# Nanobody design against a WxL domain-containing protein from Lactiplantibacillus plantarum

Target sequence: MDNGDTDLAGASLDFGTNQITAATKDDNYDNTNKSAAVSVVDLRGTAAGWDLRVKQNDVFKNDKAVANKELTGAILTLNGVLDSNASTTGADATANTGVALDTLNSDKVLMTAAVGKGNGKNVADIAKSQLMVPKTTARATGSYSTTLTWSLNTAPANS

Starting nanobody (VHH) sequence: QVQLQESGGGLVQAGGSLKLSCTASGLTFSTYAMGWFRQIARKKREFVASIGSSGGYTNYLDSVKGRFIISRDDAKNTLYLQMNSLKPEDTAVYYCAAAKRGILLEGEFGYDYWGQGTQVTVSS

Predicted structure:
């Protein structure tokens, strides 16, 4: 999957290349980058907490085609799991599964650290993320890609 | 105008040591989180180490843990990277970077200012 200028090196996802489906059912593609992960590094030492948010910037678009340029209706679902081996012992952020990027430019929360948590490095393994493409979506040969924007909120809500 | 200037690079044999320095001007150094990155030719920059604005918390790339030590001297506006037990795979251009925020995504995002880089070459 091609990424924009702001992507994270370890977070790239790849759902296969140039797949053409004469679909009678929705396709679900597993991510093939088994090392896909996003890491939050909290160097503040305050344990003030945070959340990690992600949004999809645009629809998936073909790199070459004029017809069927957009992969209409495709939904990228991020499945985050805290990698305790790669994370600072005791940091204890919570990563979310089933984070569907079904609304463009809408922040979704992938990982959260409550107050008292999150100092140091917390790694969300997203290797088990999936791309669903509806059976009704017309497709061209070529590469479909989009970009994601990651952001940190440094004061998670305590209500 | 913010400037970050690296020094201390050079040629060293495998198993040897180097200490990199990064002198900062045009910012209140003590309030910035600092990091070291490296770039092997035709690859994206790779995170190496970071240190918080108070100097208390550090983070390292797994492959350099135990070999590299990041430190800072706020009185001198200088960031350091002590590199020990160097391996040929440590050969890269090393960059100093500064971030206003003390919480960052790992990788180069969130760093506001960058140095020009210093070459480290580790021969076998």

The site centered on the target's Val38–Asp42 strand and the following Leu43–Gly45 loop, with nearby strand residues Trp50, Lys121, Trp150, Leu152 and Thr154, and loops at Thr6–Leu8 and Asn119–Gly120. The starting nanobody met it mainly through CDR3, which hydrogen-bonded to the backbone of target Ser39, Val41 and Leu43, and through CDR2. Numbering is sequential along each chain rather than by an antibody scheme, and all mutations are in the binder.

All structures and binding outcomes here are predictions, with no affinity measurements behind them.

## Trial 1: p.Ile103Pro

The calculation strongly disfavored p.Ile103Pro relative to the starting design. In CDR3, Ile103 had packed against target Val40, Asp42, Arg44, Trp50 and Thr154, whereas the proline variant could not be placed reliably. Proline's compact ring probably could not fill the same space.

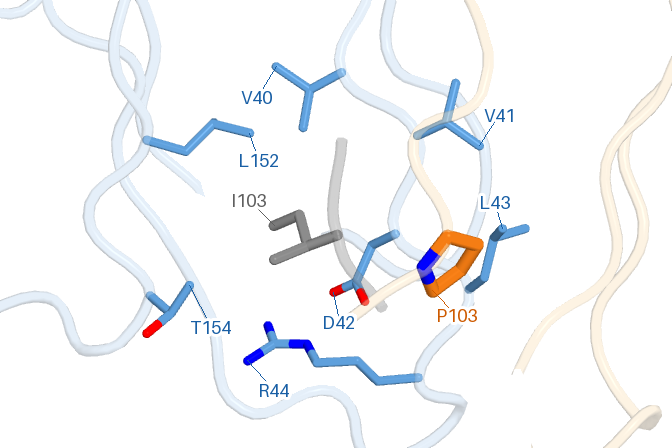
p.Ile103Pro laid onto the earlier pose, with the old side chain gray, the new one orange and target residues, including Val40, Asp42 and Arg44, blue. These views use one predicted model apiece and draw its polar contacts as dashes; a bond that most other predictions lack is treated as absent in the text.

## Trial 2: p.Gly52Glu

p.Gly52Glu was heavily disfavored. Gly52, in CDR2, had only grazed target Leu43, and with glutamate there no dependable binding pose emerged. A long, charged side chain may have had too little room beside that hydrophobic residue.

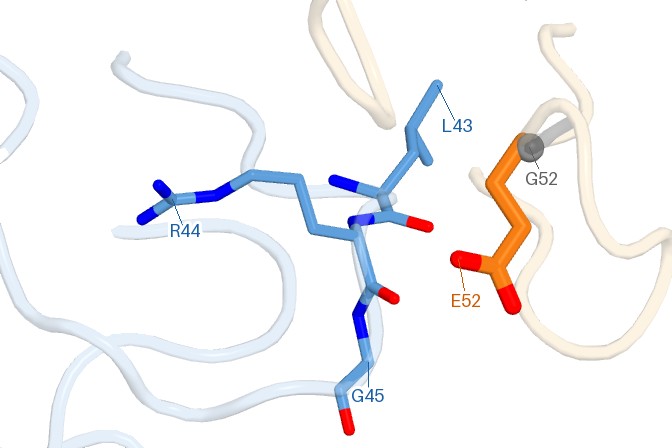
p.Gly52Glu laid onto the earlier pose, near target Leu43, Arg44 and Gly45.

## Trial 3: p.Asn59Val

The calculation favored p.Asn59Val, and the variant became the current lead. Asn59 in CDR2 had packed against target Val41; valine kept that contact and added Leu43, Gly120 and Lys121. Binder Ser50 also came to rest on Leu43, while framework Lys44 lost its salt bridge to target Asp7. A branched, nonpolar side chain plausibly suited this hydrophobic patch better than a polar amide.

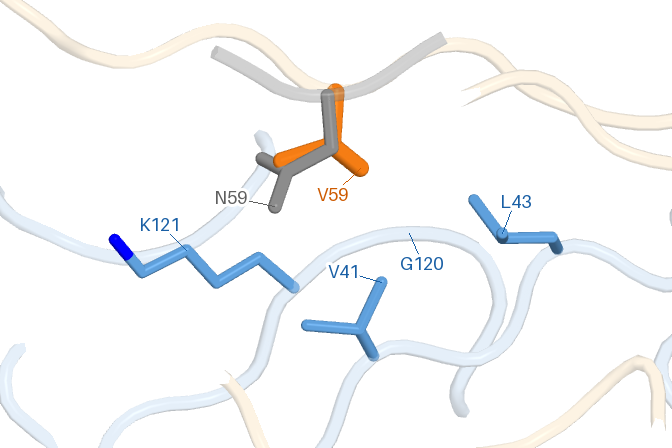
p.Asn59Val beside target Val41, Leu43, Gly120 and Lys121.

## Trial 4: p.Leu104Met

p.Leu104Met was favored, so the current lead now carried it together with Val59. Like the leucine, Met104 in CDR3 made a backbone-to-backbone hydrogen bond with target Val41, and binder Val59 stopped packing on that residue. The contacts did not explain the gain, though a flexible, unbranched side chain may have settled more easily beside the strand.

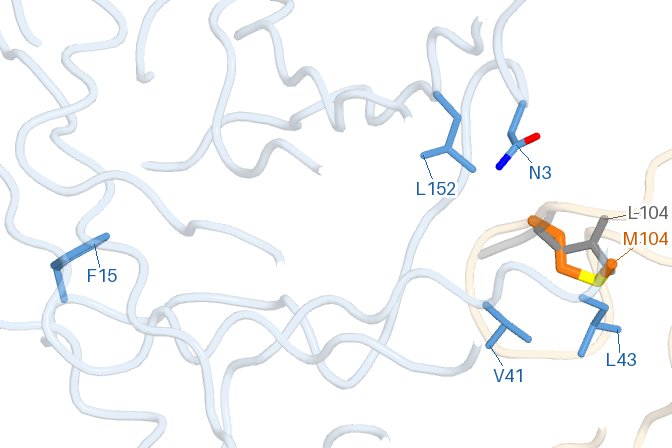
p.Leu104Met with target Phe15, Val41, Leu43 and Leu152.

## Trial 5: p.Ile103Arg

Against the current lead, p.Ile103Arg was strongly disfavored. Isoleucine's packing around target Val40 and Trp50 gave way to an uncertain pose. Although target Asp42 offered an opposite charge, a long, cationic side chain seemed a poor fit for a partly hydrophobic spot that also held Arg44.

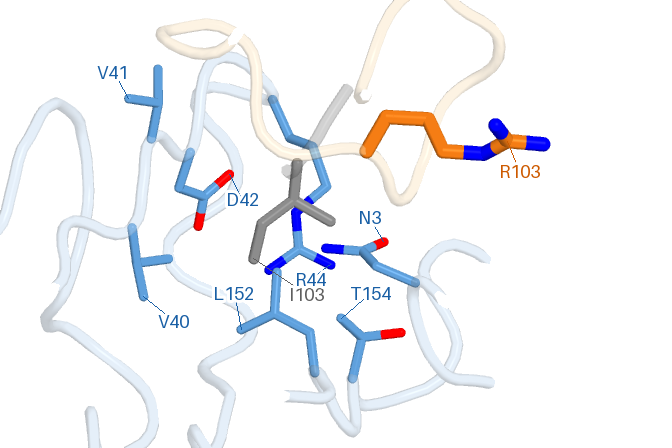
p.Ile103Arg laid onto the earlier pose, among target Val40, Asp42, Arg44 and Thr154.

## Trial 6: p.Gly56Asn

p.Gly56Asn was disfavored by a wide margin. Gly56 in CDR2 had brushed target Leu43, Arg44 and Gly45, but asparagine held no consistent contact. Binder Tyr57 lost both its backbone hydrogen bond to Leu43 and its packing on Gly120, and Val59 came off Leu43. Glycine's small size or backbone freedom may have let CDR2 lie close to the target.

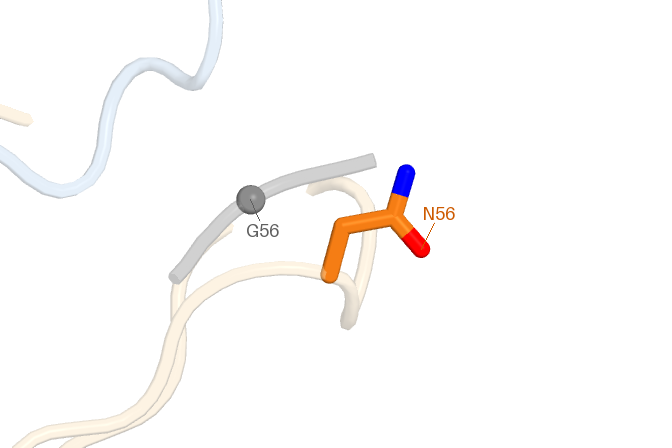
p.Gly56Asn with the old binder laid onto the new pose and no target residue near enough to draw.

## Trial 7: p.Val59Gly

The calculation sharply disfavored p.Val59Gly. Valine had rested on target Leu43, Gly120 and Lys121, and without its side chain the complex had no trustworthy pose. This suggested that filling that patch helped hold CDR2 in place.

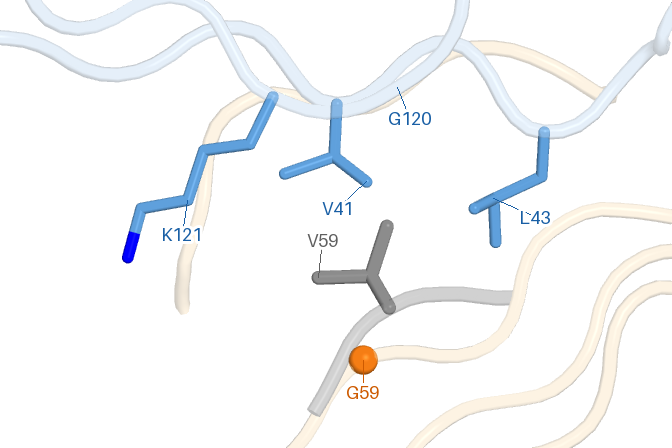
p.Val59Gly beside target Val41, Leu43, Gly120 and Lys121.

## Trial 8: p.Tyr111Phe

p.Tyr111Phe was strongly disfavored. Tyr111 in CDR3 had made only glancing contact with target Leu43, and phenylalanine kept no stable contact. Binder Tyr57 lost its backbone bond to Leu43, and Val59 its packing on Lys121. The missing hydroxyl may have supported the binder's own loop arrangement, since its direct contact hardly explained so large an effect.

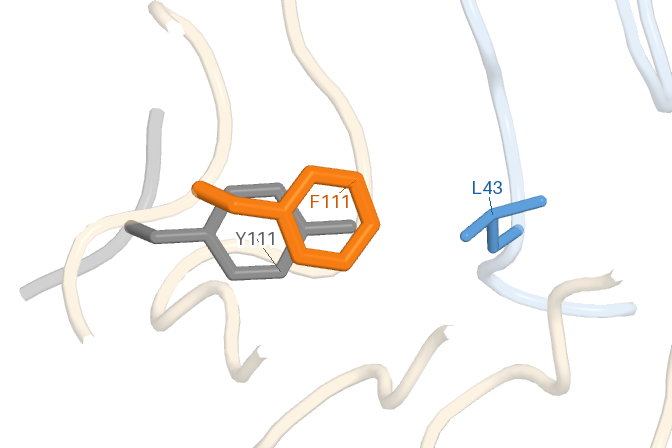
p.Tyr111Phe near target Leu43.

## Trial 9: p.Ile103Gly

With p.Ile103Gly, the design was heavily disfavored. Glycine left no side chain to pack against target Val40, Asp42, Arg44, Trp50 and Thr154, and no reliable pose was found. The likely costs were an unfilled space and a looser CDR3.

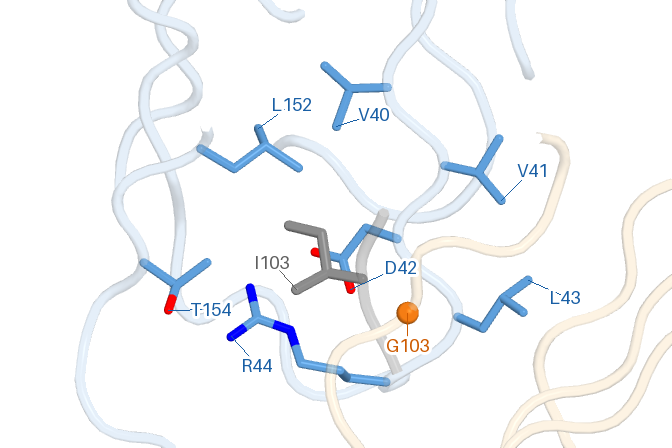
p.Ile103Gly laid onto the earlier pose, among target Val40, Asp42, Arg44 and Thr154.

## Trial 10: p.Met104Ile

The calculation strongly disfavored p.Met104Ile. Isoleucine retained the backbone bond to target Val41 and also packed on it, while binder Arg101 reached target Asn3 and Gly102 gained a backbone bond to Arg44. However, Tyr57 lost its backbone bond to Leu43, Val59 left Lys121, and Glu106 left Val41. Branching next to the backbone, absent in both leucine and methionine, may have shifted how the loops sat.

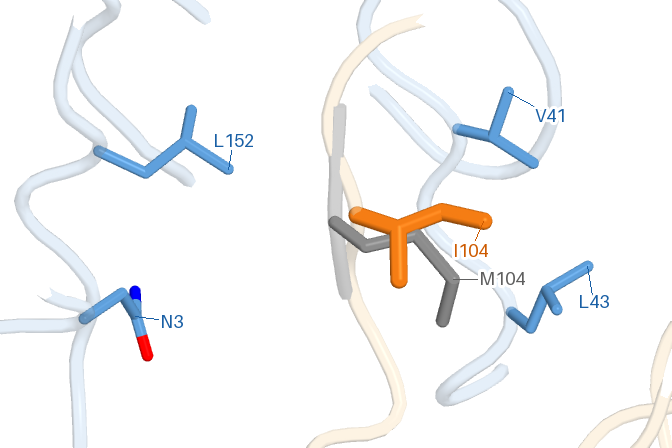
p.Met104Ile with target Asn3, Val41, Leu43 and Leu152.

## Trial 11: p.Glu106Gln

p.Glu106Gln was disfavored by a large margin. Glu106 in CDR3 had hydrogen-bonded to target Ser39, including backbone to backbone, packed against Ser39, Val41 and Lys121, and formed a salt bridge with Lys121. The glutamine variant could not be positioned with confidence. Because glutamine is similar in shape but neutral, the lost charge was the probable cause.

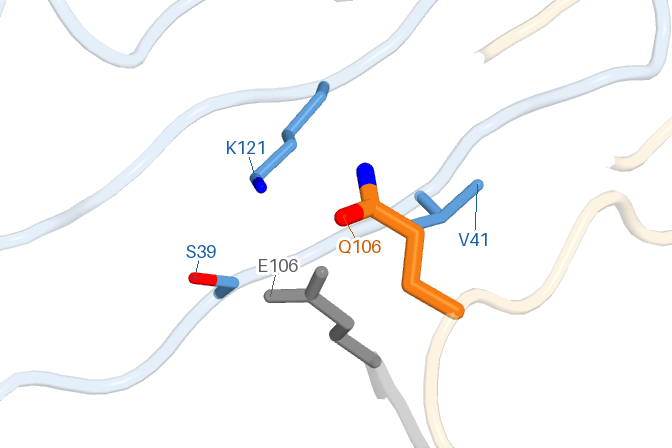
p.Glu106Gln laid onto the earlier pose, beside target Ser39, Val41 and Lys121.

## Trial 12: p.Gly102Trp

The calculation disfavored p.Gly102Trp. At this CDR3 position, tryptophan preserved glycine's backbone hydrogen bond to target Leu43 and added packing on Leu43 and Arg44. Binder Val59 regained Val41, but Tyr57 lost its own backbone bond to Leu43. The rigid ring may have disturbed the surrounding fit more than its packing repaid.

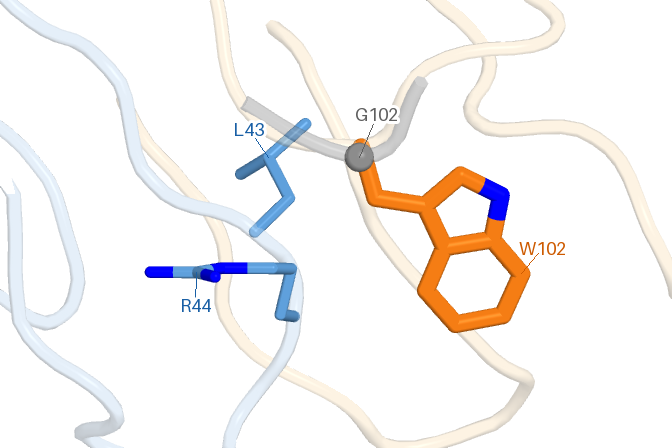
p.Gly102Trp against target Leu43 and Arg44.

## Trial 13: p.Tyr57Arg

p.Tyr57Arg was disfavored. Tyr57 in CDR2 had packed on target Leu43, Gly45, Asn119 and Gly120 and formed a backbone bond with Leu43. Arginine lost that bond and the Gly45 contact but kept the rest, and binder Val59 touched Val41 again. A flat aromatic ring probably lay against these glycine-containing loops better than a flexible, charged chain.

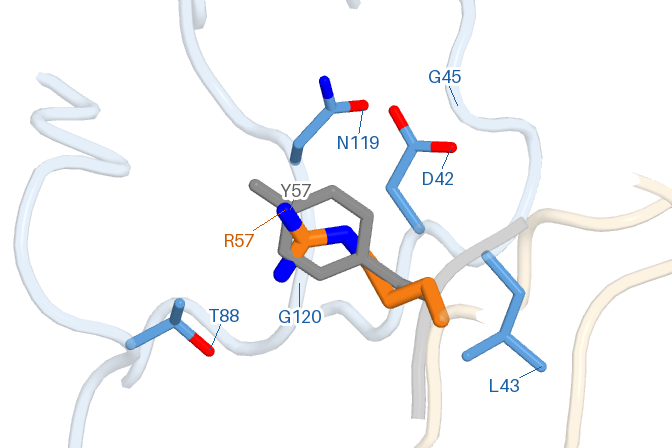
p.Tyr57Arg among target Leu43, Gly45, Asn119 and Gly120.

## Trial 14: p.Gly102Gln

p.Gly102Gln was neither favored nor disfavored, and the current lead kept its glycine. Glutamine maintained the backbone bond to target Leu43 and added packing on Arg44, with no other contact changing. The position evidently had room for a flexible polar side chain, though the extra contact brought no clear predicted benefit.

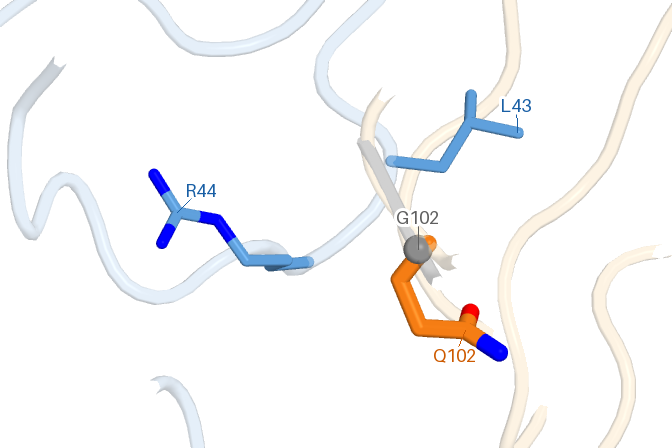
p.Gly102Gln next to target Leu43 and Arg44.

## Trial 15: p.Gly102Phe

The calculation heavily disfavored p.Gly102Phe. Phenylalanine also kept the backbone bond to target Leu43 and packed on Arg44, but neighboring binder Ile103 lost its contact with Val40. Rigid aromatic rings seemed harder to accommodate here than glutamine. Size alone could not be the reason, as the larger tryptophan had cost less.

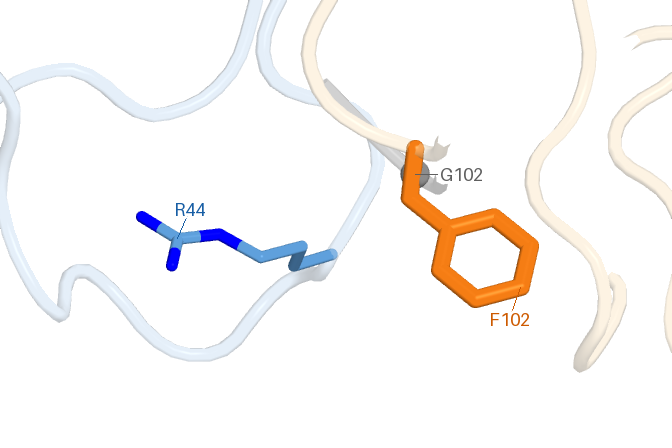
p.Gly102Phe against target Arg44.

## Trial 16: p.Val59Ala

p.Val59Ala was strongly disfavored. As with glycine, valine's contacts with target Leu43, Gly120 and Lys121 gave way to an unreliable pose. Alanine is nonpolar too, so the position appeared to need enough bulk to span the patch as well as suitable chemistry.

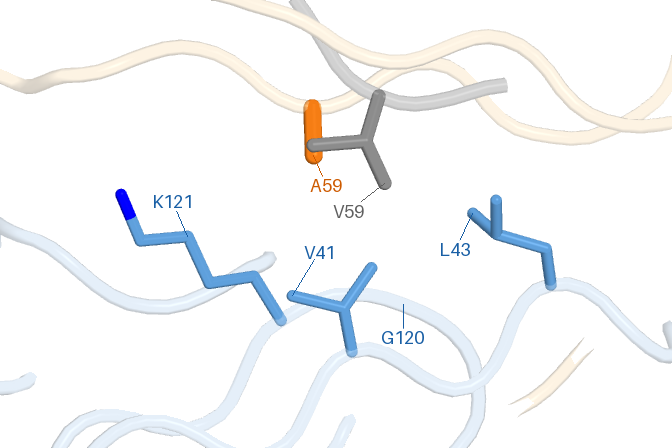
p.Val59Ala beside target Val41, Leu43, Gly120 and Lys121.

## Trial 17: p.Phe109Tyr

The calculation was essentially indifferent to p.Phe109Tyr, which was not carried forward. In the current lead, Phe109 in CDR3 packed on target Thr6. Tyrosine did the same, while also packing on Asp5 and hydrogen-bonding to its backbone. If this edge of the interface was exposed, the new bond may merely have replaced one with water.

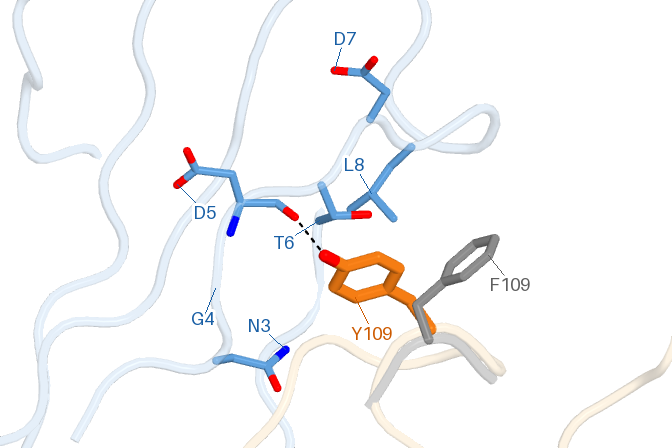
p.Phe109Tyr along the target segment from Asn3 to Leu8, including Asp5 and Thr6.

## Trial 18: p.Ile103His

p.Ile103His was sharply disfavored. No credible pose replaced the one in which isoleucine packed on target Val40, Asp42, Arg44, Trp50 and Thr154. Histidine's polar ring fared as proline, arginine and glycine had, suggesting a need for both isoleucine's hydrophobicity and its shape.

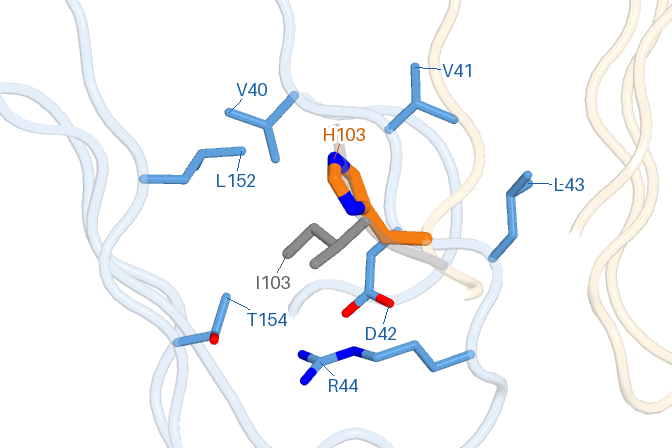
p.Ile103His laid onto the earlier pose, among target Val40, Asp42, Arg44 and Thr154.

## Final design: p.Asn59Val + p.Leu104Met

The best design overall carried p.Asn59Val + p.Leu104Met. The calculation strongly favored it over the starting nanobody, although confidence in its predicted interface was only moderate.

Final sequence: QVQLQESGGGLVQAGGSLKLSCTASGLTFSTYAMGWFRQIARKKREFVASIGSSGGYTVYLDSVKGRFIISRDDAKNTLYLQMNSLKPEDTAVYYCAAAKRGIMLEGEFGYDYWGQGTQVTVSS

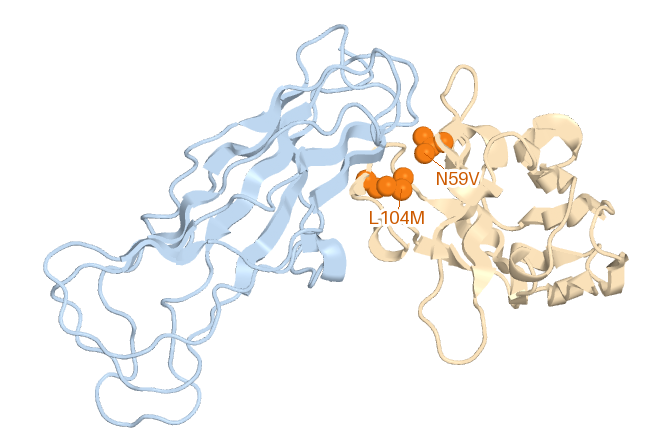
The whole final complex, with the target pale blue, the binder pale orange and the side chains from p.Asn59Val + p.Leu104Met as orange spheres.

## What this target wants from a binder

The predictions favored a CDR3 running along the target strand, with backbone hydrogen bonds from binder positions 102, 104 and 106 to target Leu43, Val41 and Ser39. They preferred isoleucine at 103 against Val40 and Trp50, unbranched methionine at 104, and negatively charged glutamate at 106 opposite Lys121. Binder Leu105, never varied, packed on target Leu8 and Leu152. Position 102 accepted glycine or glutamine, and 109 phenylalanine or tyrosine.

In CDR2, the predictions favored tyrosine at 57 and a nonpolar side chain of valine's size at 59, both covering target Leu43 and Gly120. Binder Gly52, Gly56 and Tyr111 were best retained despite their faint contacts.

The changes to avoid, by these predictions, were replacing Ile103, shrinking Val59, neutralizing Glu106, enlarging the CDR2 glycines at 52 and 56, removing the Tyr111 hydroxyl, and introducing arginine at 57, isoleucine at 104 or aromatic rings at 102. Added contacts alone did not ensure better predicted binding, and several disfavored variants shared the loss of the backbone bond between binder Tyr57 and target Leu43.